# Editing a minibinder against a DUF7674 family protein

Target, a DUF7674 family protein from Vibrio vulnificus (possibly a single domain of it): MKRSISSASFILQLIEVVPELRVVYDEHIADYDELLEHVFMADVTRFAECLFAQKSHSDTLSRLIMFIDKAYSSDDEELKELISVSFLENISKKDNTYLEFISLLSPELKLELSKYD

Starting binder, 75 residues: QSEEEKAEIEKRVSKLIQAFAKAQQRPFERALKRFARLALKEEDVEEVIERIEELEEAEGEELEELLEKYVEELQ

In silico complex, binder last:
Amino acid sequence: MKRSISSASFILQLIEVVPELRVVYDEHIADYDELLEHVFMADVTRFAECLFAQKSHSDTLSRLIMFIDKAYSSDDEELKELISVSFLENISKKDNTYLEFISLLSPELKLELSKYD
Amino acid sequence: QSEEEKAEIEKRVSKLIQAFAKAQQRPFERALKRFARLALKEEDVEEVIERIEELEEAEGEELEELLEKYVEELQ
């Protein structure tokens, strides 16, 4: 039986790859006193959409998406579920920039996202 | 069991928080975060799920009243 340790480890590694997320993480801990993985990953979606909408920090966004794509390609089903349910499903389909934003995703992530149409 | 139930609460609350953040309804967002923090520590999971379901269906003034009520009851 697998624990959710791999999901928490993934999030800490994501912050190492994308240090800009440290502010989001610190605010999360201040709000909840602990790491709530699904809540935090939804905030990561908002962070990524904000970066895209501002057309700034494109290197930051690239690092974030590449690391999420790598994690989604793993054999860890709990990690894949976290990415699918909390990162992908929370992408705002009603934004005018939706199609441009999701064009940044790998084919595998786009396929998973299509399950929520 | 308990871990699976807490994960379900976490996922549902995450969806509600994101909906209010997107709609820029800051007062409800803060109240909902307070509710989430209290609800995840509550032992009566069935009651918490019922309250979440009511929050998912509520709008406007009813939503505000339910959030205030549930936060007060869980404290």

The site on the target was largely helical and rich in acids, including D31, D33, E34, E37, D43, E49, E81 and E89. Among them lay the nonpolar side chains of Y32, L36, V39, A42 and V85, along with H38 and the basic R46. The binder met this surface with its first two helices. Helix 1 ran from target L36 and H38 toward R46 and S92, while helix 2 faced the stretch from target D31 to L36.

All structures here were computed, and every statement about binding rests on prediction rather than measurement. In each round, a script edited the current lead, meaning the best binder so far, and the variant was compared with it.

## Round 1: S14R

Binder S14, on helix 1, hydrogen-bonded to the backbone of target H38 and rested against V39. It was replaced with arginine.

Computed binding went down sharply. The variant could not be placed reliably on the target, so its contacts were unknown. A serine that reaches the target's backbone sits very close to the surface, and arginine probably needed more room than was available.

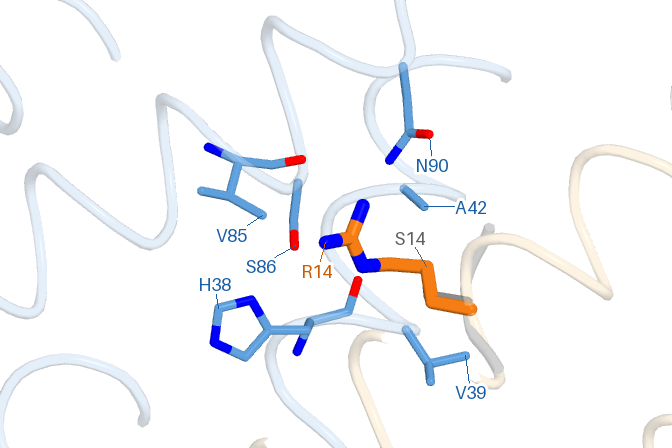
S14R, laid onto the earlier design's pose near target H38, V39 and A42, with the old side chain gray, the new one orange and the target's residues blue. Here and below, any dashes link polar atoms that lie close in one sampled model; the discussion ignores those that don't recur across predictions.

## Round 2: E10I

One turn earlier on helix 1, binder E10 lay against target L36 and H38 and made hydrogen bonds to the backbone of E37 and H38. The edit put isoleucine there.

This variant ranked far worse and yielded no trustworthy model of the complex. Isoleucine has no side-chain group for hydrogen bonding, which may have left the target's backbone without a partner.

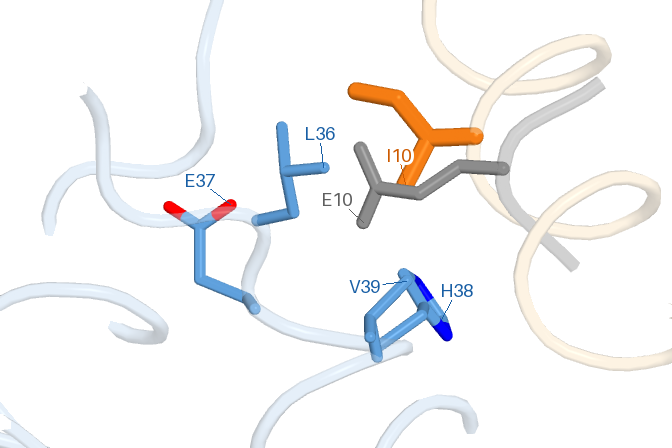
E10I beside target L36, E37, H38 and V39.

## Round 3: E10M

Binder E10, with the same bonds to the backbone of target E37 and H38, was next exchanged for methionine, which is unbranched and flexible.

Methionine also underperformed badly in silico, and its placement was uncertain. Two differently shaped nonpolar residues had fared alike, suggesting that the missing polar tip mattered more than shape.

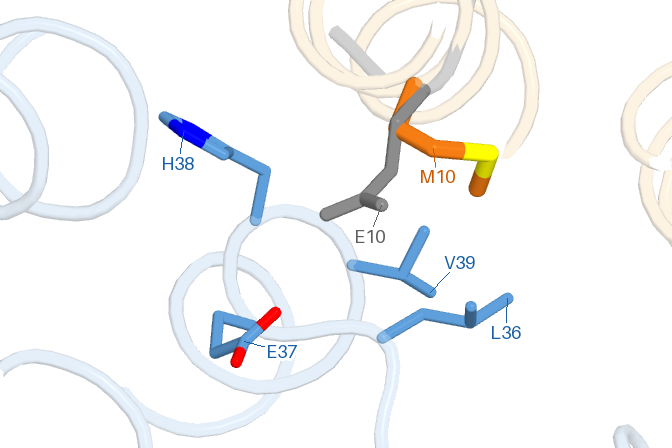
E10M with target L36 through V39.

## Round 4: K15Y

Binder K15, on helix 1, formed a salt bridge with target E89 and a hydrogen bond to the backbone of V85. Tyrosine took its place.

The design ranked worse, with no dependable binding geometry. A neutral ring cannot form a salt bridge, so the lost pairing with target E89 was a plausible cause.

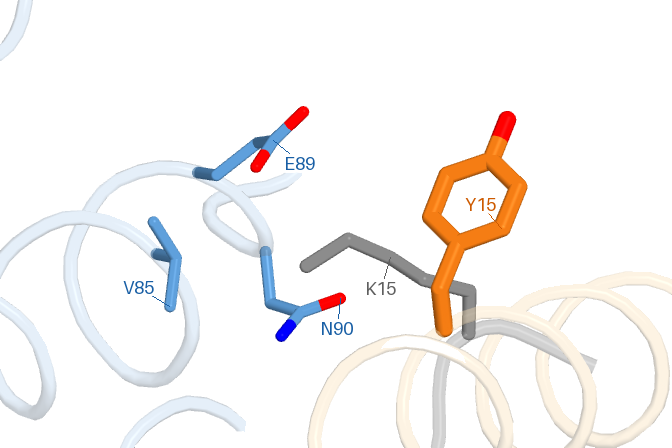
K15Y near target V85, E89 and N90.

## Round 5: K22R

Farther along helix 1, binder K22 hydrogen-bonded to S92 in a target loop. Changing it to arginine preserved the positive charge.

Computed binding went up, and K22R entered the current lead. R22 formed a salt bridge with target E49, bonded to the backbone of N90, and lay against R46 and S92. Binder A21 also came into contact with target R46. Arginine's broad guanidinium group can donate hydrogen bonds in several directions, which likely let it join partners that lysine had not reached.

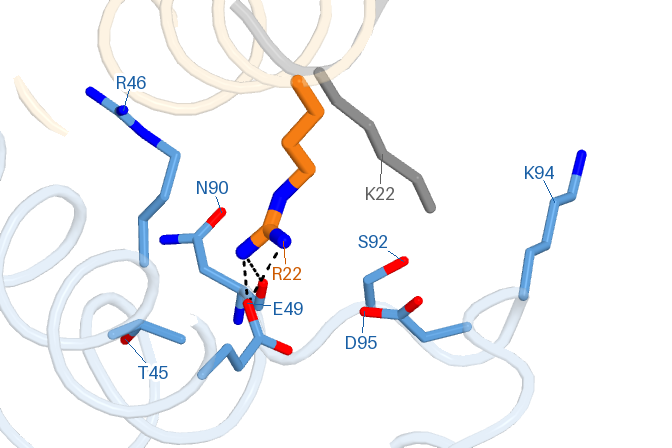
K22R among target R46, E49, N90 and S92.

## Round 6: S14N

In the current lead, binder S14 touched only target V39. It was changed to asparagine, a somewhat larger polar residue.

The variant ranked far worse, and the prediction did not settle on a credible complex. Taken with S14R, this suggested that even a modest increase in size crowded the position.

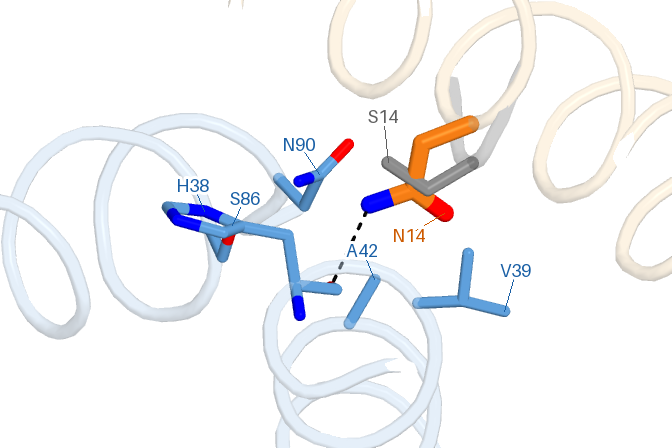
S14N near target H38, V39 and A42.

## Round 7: A36I

Binder A36, on helix 2, only grazed target Y32. The edit enlarged it to isoleucine.

The variant outperformed the current lead in silico and replaced it. I36 now sat firmly against the target tyrosine. The larger hydrocarbon side chain probably filled a gap and covered aromatic surface that alanine had left exposed.

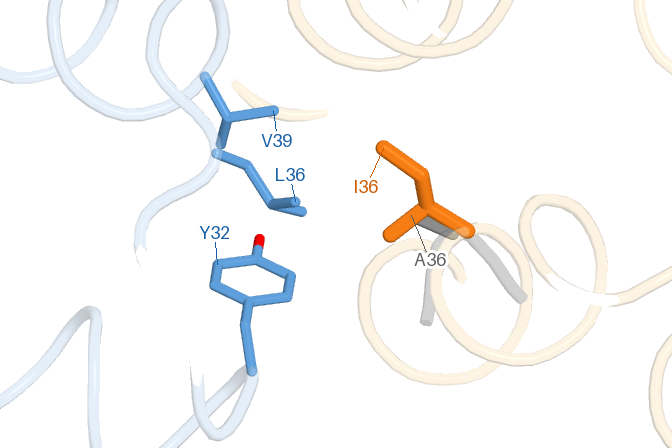
A36I facing target Y32, L36 and V39.

## Round 8: E10Q

By this stage, the only steady contact of binder E10 was with target L36. It became glutamine, which has nearly the same shape but no charge.

This design ranked better, so E10Q was carried forward. Q10 touched target L36, H38 and V39 and made hydrogen bonds to the backbone of E37 and H38. Unlike isoleucine and methionine, glutamine kept a polar tip. It also removed a negative charge near an acidic surface and could donate as well as accept hydrogen bonds, either of which may have helped.

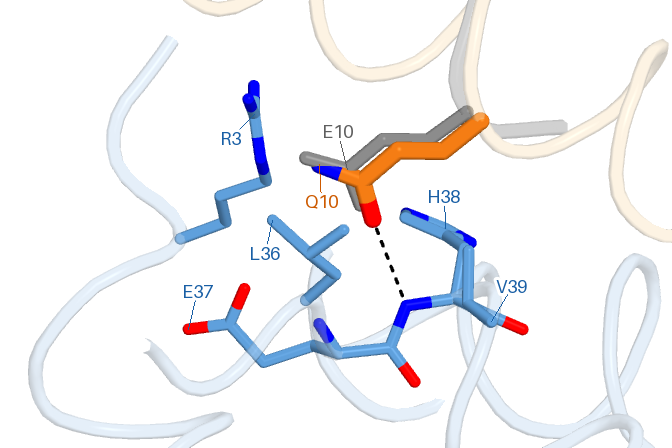
E10Q alongside target L36, E37, H38 and V39.

## Round 9: I36V

Binder I36, resting on target Y32, was shortened by one carbon to valine.

Computed binding stayed about level, and the current lead kept isoleucine. V36 still met the tyrosine, although binder R37 lost its hydrogen bond to the backbone of target D31. Either branched side chain appeared large enough for this spot.

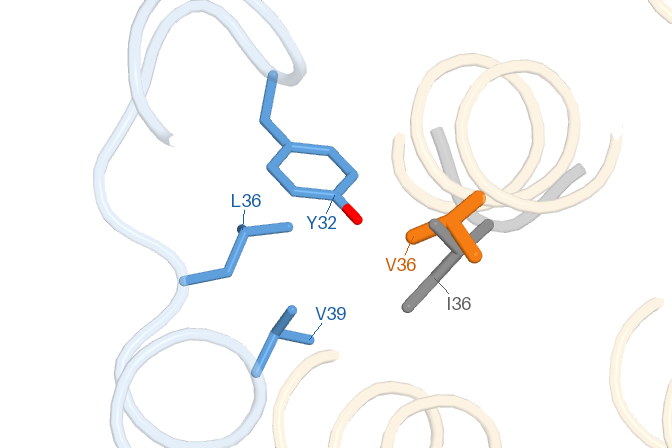
I36V next to target Y32, L36 and V39.

## Round 10: K6R and S14A

Two helix 1 residues changed together. Binder K6, which had no lasting contact with the target, became arginine, and binder S14, against target V39, became alanine.

Computed binding rose, and both edits joined the current lead. R6 formed a salt bridge with target E34, and A14 kept the contact with V39, while binder A21 lost touch with target R46. The added charge pair may have helped, and a small nonpolar residue may have suited the tight space beside valine. Neither edit was tested alone, so the credit could not be divided.

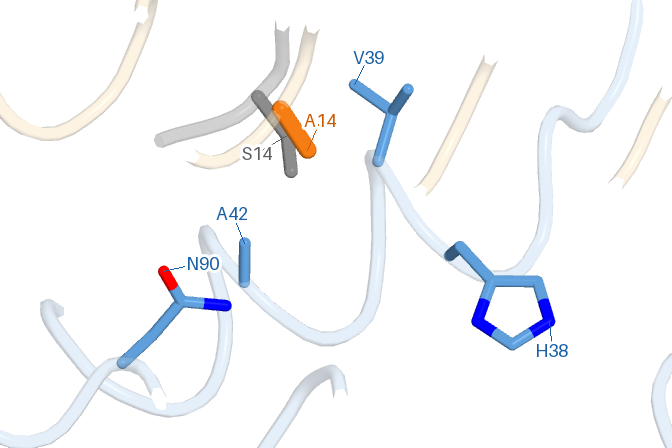
S14A, one of the two edits, near target H38, V39 and A42.

## Round 11: K15M

Binder K15 still lay along target E89 and formed a salt bridge with it. The substitute was methionine, similar in length but uncharged.

Computed binding fell steeply. M15 merely brushed target E89 and N90. Elsewhere, binder I17 gained contact with target V39 as binder Q10 lost it, and binder A21 met target R46 again. Both tyrosine and methionine had ranked below lysine, pointing to the positive charge as the useful feature.

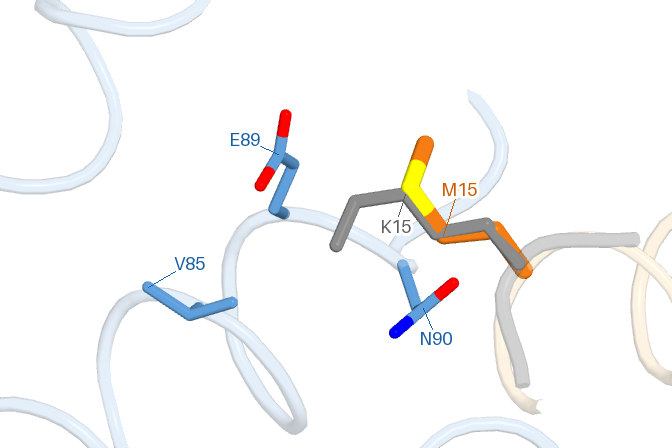
K15M with target V85, E89 and N90.

## Round 12: K11L

Binder K11, on helix 1, stretched across target H38 and V85 and ended in a salt bridge with E81. It was replaced with leucine.

The result ranked far below the current lead. L11 retained the contacts with target H38 and V85 but lost E81, and binder R22 came away from target R46. Lysine seemed to do two jobs, covering surface with its carbon chain and pairing with an acid at its tip. Leucine could do only the first.

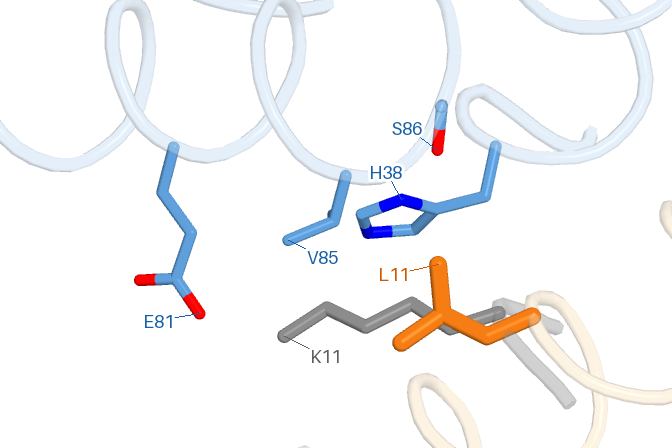
K11L among target H38, E81 and V85.

## Round 13: L40Y

On helix 2, binder L40 made a nonpolar contact with target L36. The edit introduced tyrosine.

This variant underperformed by a wide margin in silico. Y40 still touched target L36, and binder A21 gained contact with target R46, but the salt bridge from binder R6 to target E34 disappeared. The bulky ring may have disturbed that end of the interface, though the contacts did not fully explain so large a drop.

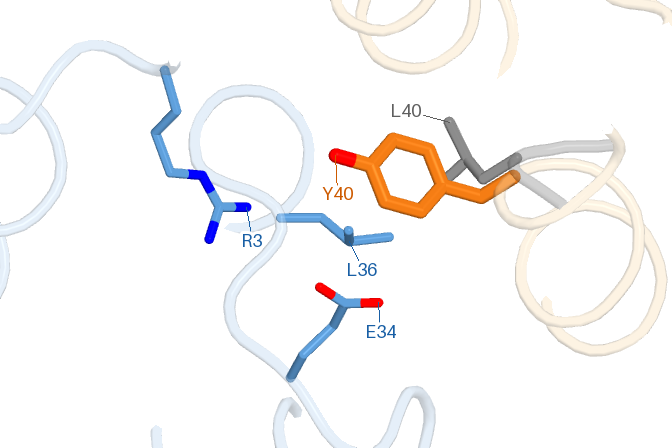
L40Y near target R3, E34 and L36.

## Round 14: I17K and R37K

Binder I17, on helix 1, made only glancing contact with target Y32. Binder R37, on helix 2, lay against target Y32, formed a salt bridge with D33 and bonded to the backbone of D31. Both became lysine.

Together, the edits ranked worse. K17 paired with target D43 but also came close to the positive charge of R46. K37 kept target Y32 and D33 while losing the backbone bond. Binder Q18 and A21 gained contacts with target N90 and R46, respectively. Repulsion or the lost bond might have been responsible, and this round alone could not distinguish them.

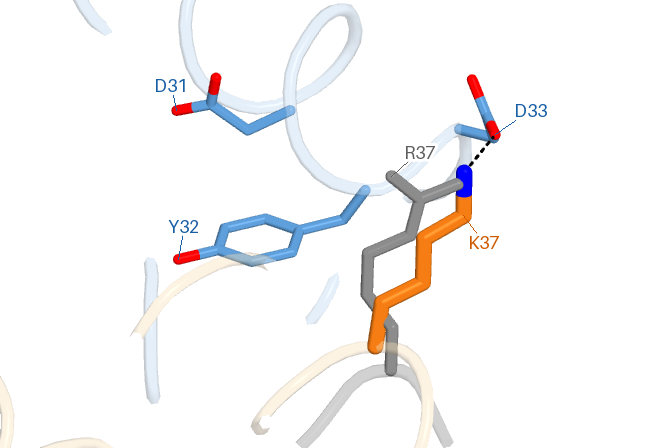
R37K, one of the two edits, beside target D31, Y32 and D33.

## Round 15: R37K

Binder R37, the partner of target D31, Y32 and D33, was now changed to lysine by itself.

Computed binding was essentially unchanged, and the current lead retained arginine. K37 again preserved the salt bridge and the tyrosine contact without the bond to target D31. That bond therefore seemed dispensable, and I17K was the likely source of the previous decline, perhaps because repulsion from target R46 outweighed attraction to D43.

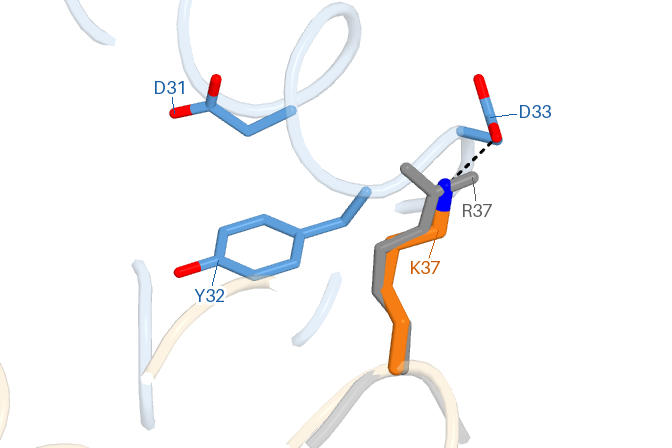
R37K alone, with target D31, Y32 and D33.

## Round 16: Q18H

Binder Q18, on helix 1, rested on target A42 and hydrogen-bonded to both D43 and R46. It was exchanged for histidine.

Computed binding went down. H18 kept target A42 and R46 and added a bond to the backbone of N90, but lost D43. Binder R22 gained a salt bridge with target D95 while losing R46 and its own bond to N90, and binder Q10 lost target V39. The rigid ring was probably less able than a flexible amide to link the target's acid and base, and it may have displaced its neighbor R22.

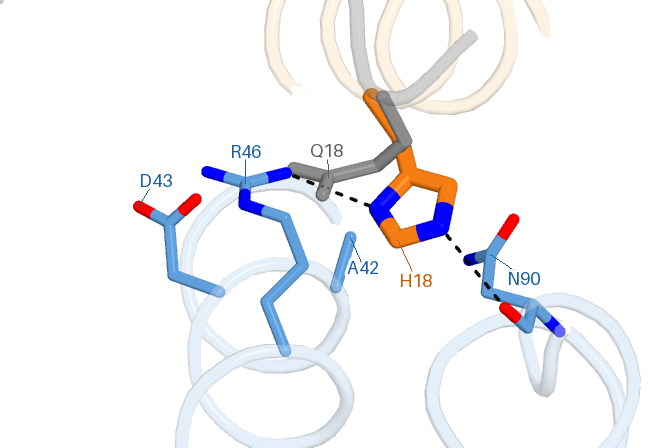
Q18H among target A42, D43, R46 and N90.

## Round 17: E57K

Binder E57, on helix 3, had no regular contact with the target. Lysine reversed its charge.

The variant ranked about the same and was not adopted. K57 likewise made no lasting contact, so the charge was presumably too far from the site to matter.

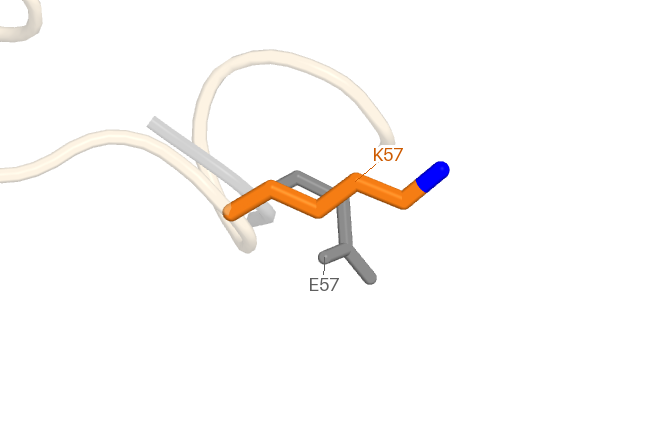
E57K, with no target residue near enough to be drawn.

## The final design

The best design overall was the lead from round 10, carrying K6R, E10Q, S14A, K22R and A36I. It ranked far better than the starting binder, and its interface was predicted with confidence.

Final binder: QSEEERAEIQKRVAKLIQAFARAQQRPFERALKRFIRLALKEEDVEEVIERIEELEEAEGEELEELLEKYVEELQ

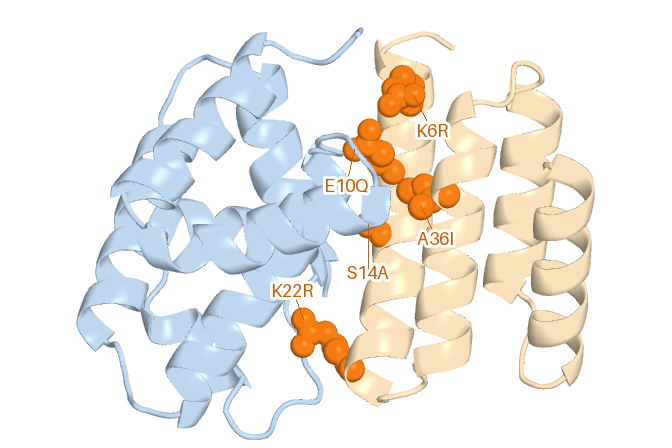
The whole final complex, with the target pale blue, the binder pale orange and the side chains that differ from the start as orange spheres.

## What this target wants from a binder

The predictions favored positive charges placed against particular acids. On helix 1, binder K11 paired with target E81 and binder K15 with target E89, and uncharged replacements ranked worse at both. At binder position 22, arginine reached target E49 and was preferred to lysine, whereas either served at position 37, opposite target D33. Binder R6 and K33 paired with target E34 and D31, although their separate contributions were untested.

Between these charges, the models favored glutamine at binder position 10, bonding to the backbone of target E37 and H38, and at position 18, linking target D43 and R46. Binder position 14, against target V39, suited a small residue such as alanine or serine. On helix 2, aliphatic side chains were favored: isoleucine or valine at binder position 36 against target Y32, and leucine at position 40 against target L36.

The predictions argued against nonpolar residues at binder positions 10, 11 and 15, larger side chains at 14, histidine at 18 and tyrosine at 40. Lysine at binder position 17 was probably unfavorable too: even on this acidic surface, an added positive charge had to be weighed against the target's own R46.